Side-chain swaps in a nanobody against a Microvirga TIGR02301 family protein

The target is a TIGR02301 family protein from Microvirga, possibly just one domain of it. Its binding site is largely helical and mixes aromatic, aliphatic and charged side chains. The binder is a nanobody of 114 residues, numbered sequentially along the chain rather than by an antibody scheme.

Target sequence: MRSTRHGPCLMAPHRWAILIGGSKTAGFSTAVILAYLLSCPVGAQIRDPQQAALDDFVAARMLGTKCPSWQIDLAEARTRFAQLNLQPTDWQDGGRHASFFDERLSYYGSLLSRMSETRACAAAEEAFGPVGRVRRGWMKRQ

Starting nanobody: QVQLQESGGGLVQAGGSLRLSCAASGSIAGADFVGWYRQAPGKQREFVAISVMGVLKYAGSVKGRFTISRDNAKNTVYLQMNSLEPEDTAVYYCNVNIGKNAYWGQGTQVTVSA

Co-folded model of the target and the binder:
Amino acid sequence: MRSTRHGPCLMAPHRWAILIGGSKTAGFSTAVILAYLLSCPVGAQIRDPQQAALDDFVAARMLGTKCPSWQIDLAEARTRFAQLNLQPTDWQDGGRHASFFDERLSYYGSLLSRMSETRACAAAEEAFGPVGRVRRGWMKRQ
Amino acid sequence: QVQLQESGGGLVQAGGSLRLSCAASGSIAGADFVGWYRQAPGKQREFVAISVMGVLKYAGSVKGRFTISRDNAKNTVYLQMNSLEPEDTAVYYCNVNIGKNAYWGQGTQVTVSA
């Protein structure tokens, strides 16, 4: 019974997604960052659970480089990788997720280079903190 | 508590090479992240090269020129930097994550002259 309401994800970055997501907010906010970091329902944007977990892992890791007070807890990520049969060899060069991993590293690196520390820390807490909406508990206060 | 000490920075001409070392005061064998980051004047810190659960990844701007490695027996992380360009000028920081704890060095200056 997982929600299948996923029009915004299916329509980003189309014209109507811009009208819904961006046209009404001149600035950006924590809510916009969270919407961007929050995964769509699995079937709408990232269908492969391994890639979804890798995307969240890269996001959390990169947030931790920008926000010193929140750091990824690798034990949480490892547990999820083990559940998904996801091995480090899957994202090394030549692995089946290598290009995806590299693209996400580049993407989050660019995104976070334009983000203040304050916003990165808010995103880390809201997406990955103890009640995080993307991967609960994947980041811990340092 | 692990302390990290970078060394090997300095002034080098464009096209030259440097090897940075990051000596840890304790074991890094259990580290799942080791990495190098840099911060140029007036810019924010950016990743350069990382080992993520043993898998090596590089920033696009340094791929093919820089190589990260580590020697667990010496508790040392290295960054070999070849074909240096003036845009590589920055303070370079070593990072090691063990469990939920992140450790950072104080940084070493690399200056690449034209």

Every structure here is predicted, and every verdict on binding is computed from those structures rather than measured. Each trial makes one swap in the baseline, meaning the best design so far.

The first trial swaps valine 52 to glycine in the binder's CDR2, which makes the predicted interaction with the target far weaker than the baseline's. Val52 packs against the target's Phe57, whereas the glycine variant yields no reliable model of the complex. Removing the side chain probably costs hydrophobic contact and loosens the loop.

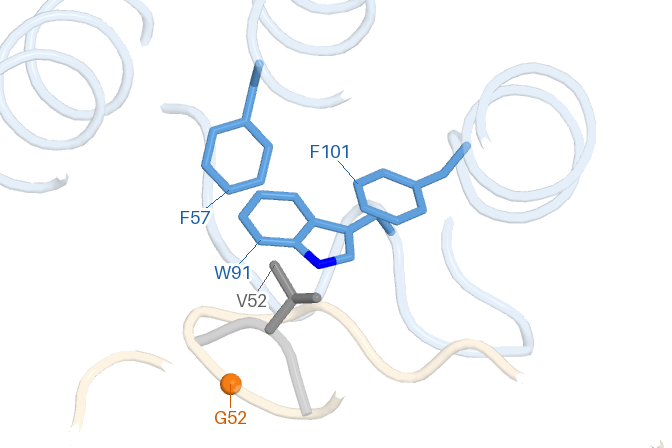
Valine 52 to glycine, overlaid on the baseline pose, with the old residue in gray, the new one in orange and the target's Phe57, Trp91 and Phe101 in blue. In every panel, a dashed line is a polar contact in that particular model; a bond that most other predictions lack is treated as absent in the text.

Next, lysine 57 to arginine, also in CDR2, greatly weakens the predicted association. The binder's Lys57 lies against the target's Trp91, Phe101, Asp102 and Leu105, hydrogen-bonds to the Trp91 backbone, and forms salt bridges with Asp93 and Asp102. Arginine keeps the charge, yet the variant cannot be placed with confidence. Its broad, flat tip may fit poorly where lysine's compact one sits.

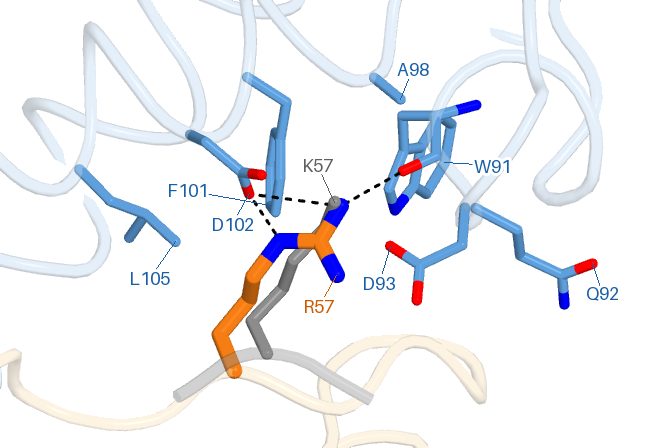
Lysine 57 to arginine, beside the target's Trp91, Asp93, Phe101, Asp102 and Leu105.

The binder with lysine 100 to asparagine, in CDR3, is predicted to outbind the baseline. Both side chains only graze the target's Gln71, Ile72, Asp73 and Gln142, and asparagine also brushes Lys140. These contacts do not explain the gain, though shedding a positive charge near the target's Lys140 might help. Asn100 joins the baseline.

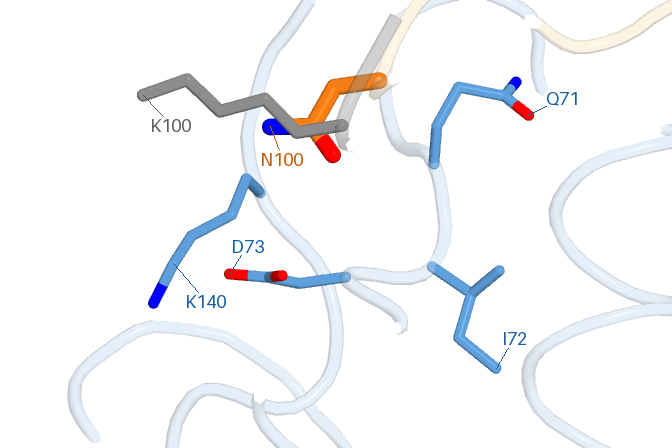
Lysine 100 to asparagine, near the target's Gln71, Ile72, Asp73 and Lys140.

Swapping the binder's lysine 57 to leucine makes the modelled interaction far weaker, and no dependable pose emerges. Leucine is hydrophobic like lysine's stem, but it cannot pair with the target's Asp93 and Asp102 or donate a side-chain hydrogen bond to Trp91. Taken with the arginine result, this suggests that both charge and shape matter.

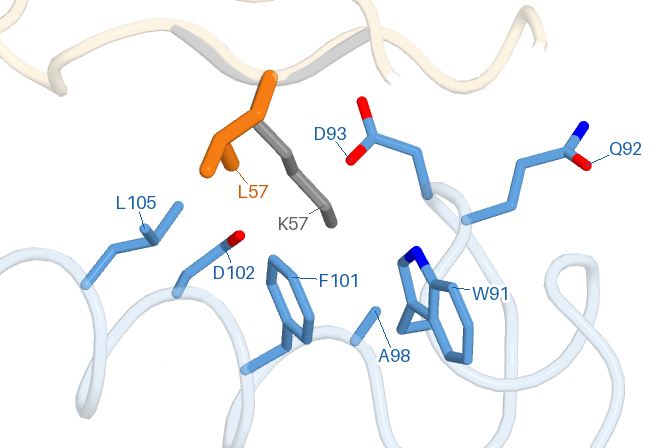
Lysine 57 to leucine, overlaid on the baseline pose among the target's Trp91, Asp93, Phe101 and Asp102.

Valine 52 to isoleucine leaves the predicted association about the same. In this baseline the binder's valine touches the target's Phe57 and Phe101, and isoleucine does likewise. A branched hydrophobic side chain seems to suit these rings, with no reward for the extra carbon, so valine stays.

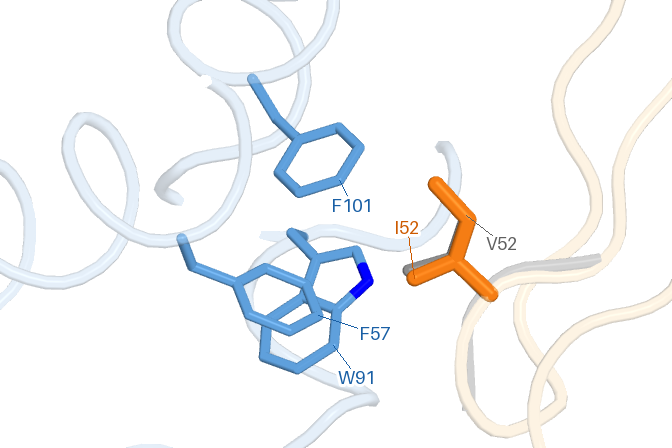
Valine 52 to isoleucine, with the target's Phe57, Trp91 and Phe101.

The binder with lysine 57 to arginine, now alongside Asn100, is predicted to fall far short of the baseline. This time there is a pose to inspect. Arginine keeps lysine's salt bridges, backbone hydrogen bond and contact with the target's Phe101, but stops packing against Trp91, Asp102 and Leu105. Elsewhere, the binder's Phe33 loses the target's Phe57 and Ile72, and its Ile50 loses Leu105, while its Tyr37 and Val52 gain contacts. The bulkier tip appears to preserve the polar bonds at the expense of a close fit.

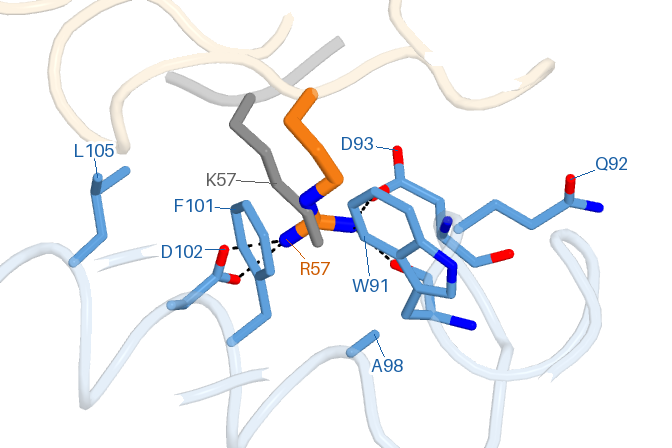
Lysine 57 to arginine, with the target's Trp91, Asp93, Phe101, Asp102 and Leu105.

Glycine 99 to valine, in CDR3, makes the computed interaction weaker. Either residue scarcely reaches the target's Ile72, but the binder's Phe33 loses its packing against the target's Phe57, Ile72 and Leu74, despite new contacts from the binder's Val52 and Lys63. Glycine may allow a loop shape that keeps Phe33 seated, and it is retained.

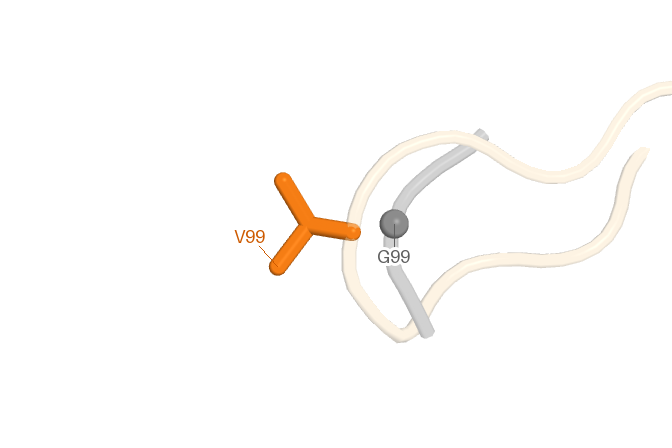
Glycine 99 to valine, with no target residue near enough to be drawn.

Further along CDR3, asparagine 101 to glycine weakens the predicted association. The binder's asparagine hydrogen-bonds to the target's Gln142, which glycine only skims, and the binder's Lys57 also loses contact with the target's Leu105. The missing amide and a more flexible loop could both contribute, and asparagine stays.

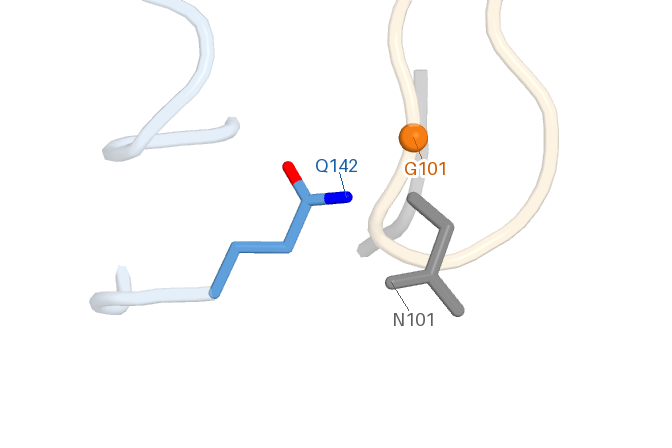
Asparagine 101 to glycine, beside the target's Gln142.

The binder with asparagine 95 to glutamate, at the base of CDR3, roughly matches the baseline in predicted binding. A hydrogen bond to the target's Arg61 becomes a salt bridge, and the binder's Lys63 pairs with the target's Asp102. However, the binder's Val52 and Ala102 lose the target's Phe101 and Gln71, respectively. The gains and losses may cancel, and the swap is not kept.

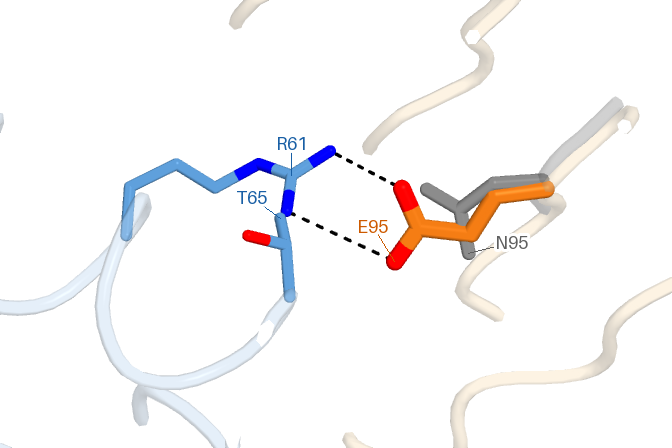
Asparagine 95 to glutamate, with the target's Arg61 and Thr65.

Asparagine 100 to glutamine makes the modelled interaction weaker. The longer side chain actually touches more, hydrogen-bonding to the target's Asp73 and packing against Asp73 and Lys140, and the binder's Tyr37 gains a bond to the target's Arg61. Yet the binder's Ile50 and Val52 lose the target's Leu105 and Phe101. A better local contact may come at the cost of shifting the whole binder, so Asn100 remains.

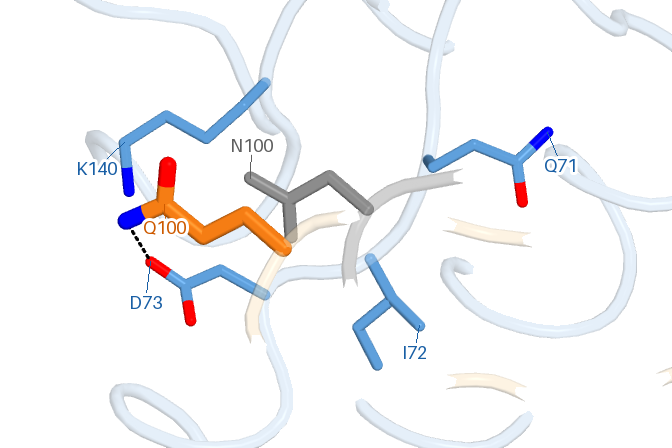
Asparagine 100 to glutamine, near the target's Gln71, Ile72, Asp73 and Lys140.

In CDR1, phenylalanine 33 to arginine greatly weakens the predicted association. The binder's ring rests against the target's Phe57, Arg61, Ile72 and Leu74, while the arginine variant has no trustworthy pose. A positive charge is probably unwelcome on this largely hydrophobic patch, especially beside Arg61.

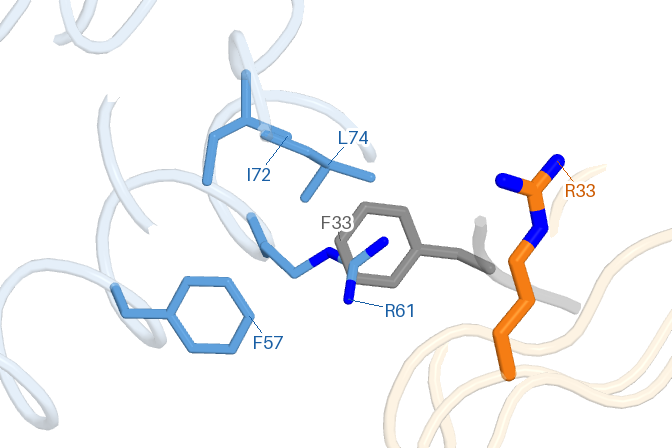
Phenylalanine 33 to arginine, among the target's Phe57, Arg61, Ile72 and Leu74.

The binder with methionine 53 to leucine, in CDR2, is expected to outbind the baseline. Both residues pack against the target's Phe57 and Trp91, but leucine trades contact with Arg78 for contact with Leu74. Its less flexible, branched side chain plausibly fits these hydrophobic neighbors better. Leu53 is carried forward with Asn100.

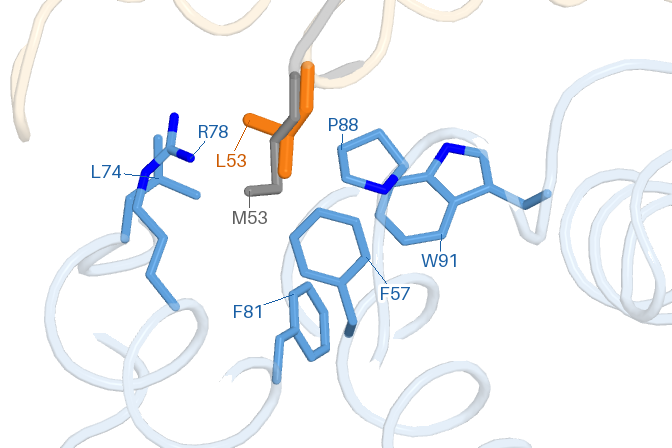
Methionine 53 to leucine, with the target's Phe57, Leu74, Arg78 and Trp91.

Valine 34 to isoleucine, in CDR1, makes the predicted interaction neither clearly stronger nor weaker. Neither residue contacts the target consistently, which probably explains the tolerance. A salt bridge appears between the binder's Lys63 and the target's Asp93 without evident benefit, and valine stays.

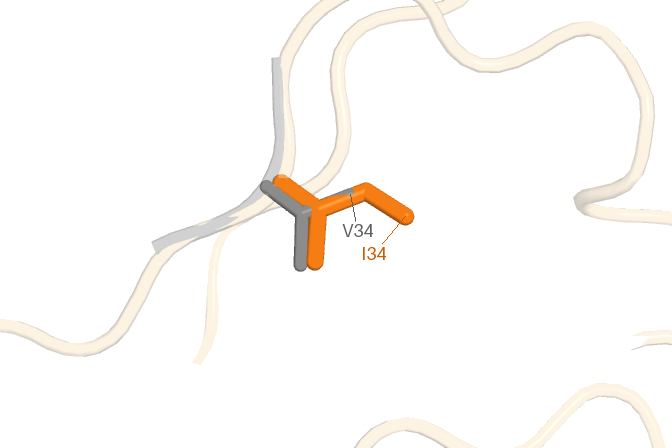
Valine 34 to isoleucine, with no target residue within drawing range.

Leucine 53 to proline sharply weakens the computed association. The binder's leucine sits against the target's Phe57, Leu74 and Trp91, and with proline the complex cannot be modelled convincingly. Proline has less reach and constrains the backbone, so it likely disturbs both the packing and the CDR2 loop.

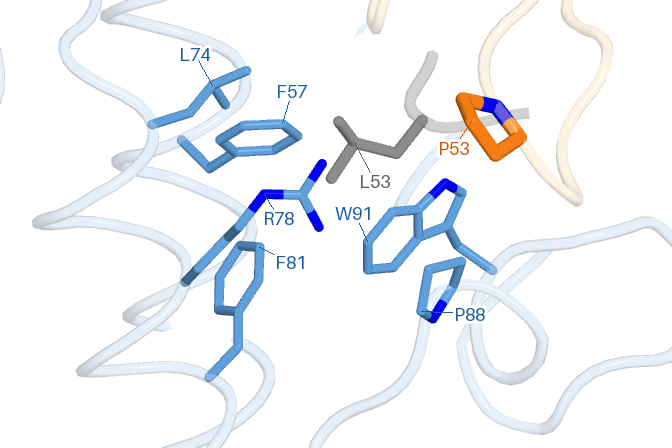
Leucine 53 to proline, overlaid on the baseline pose beside the target's Phe57, Leu74 and Trp91.

The binder with alanine 102 to aspartate, in CDR3, is predicted to outbind the baseline. Aspartate keeps alanine's packing against the target's Gln71 and adds a salt bridge to Arg61, while the binder's Asn100 gains a hydrogen bond to the target's Leu74 backbone. Adding a charge partner without giving up that packing probably accounts for the gain, and the swap is kept.

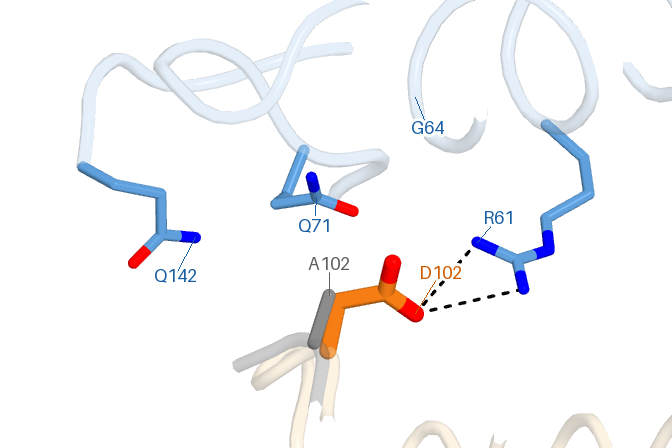
Alanine 102 to aspartate, with the target's Arg61, Gly64, Gln71 and Gln142.

The best design overall therefore carries Leu53, Asn100 and Asp102. It is predicted to bind far better than the starting nanobody, with a confidently modelled interface.

Final nanobody: QVQLQESGGGLVQAGGSLRLSCAASGSIAGADFVGWYRQAPGKQREFVAISVLGVLKYAGSVKGRFTISRDNAKNTVYLQMNSLEPEDTAVYYCNVNIGNNDYWGQGTQVTVSA

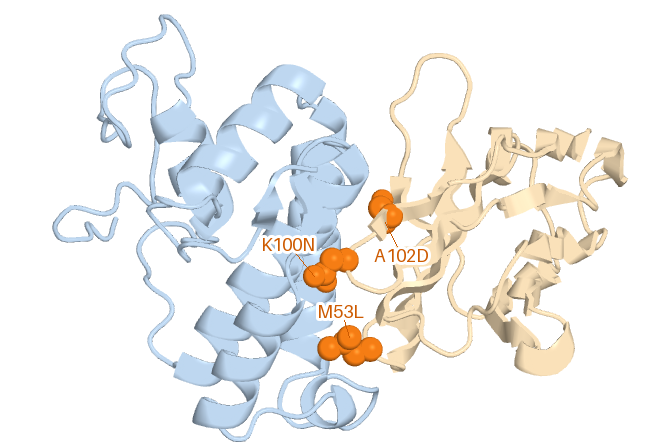
The final complex, with the target in pale blue, the binder in pale orange and the side chains that differ from the start as orange spheres.

Against this target, the predictions favor hydrophobic packing around its Phe57, Leu74, Trp91 and Phe101, supplied by the binder's Phe33, valine or isoleucine at 52, and leucine at 53. They favor lysine specifically at binder position 57, where a slim stem and charged tip meet the target's Trp91, Asp93 and Asp102. In CDR3 they favor glycine at 99, asparagine at 100 and 101, and aspartate at 102 facing the target's Arg61, with asparagine or glutamate serving about equally at 95. They disfavor arginine at binder position 33, glycine at 52, proline at 53, arginine or leucine at 57, valine at 99, longer side chains at 100 and glycine at 101. Throughout, a new polar bond looks worthwhile only when the hydrophobic packing survives it.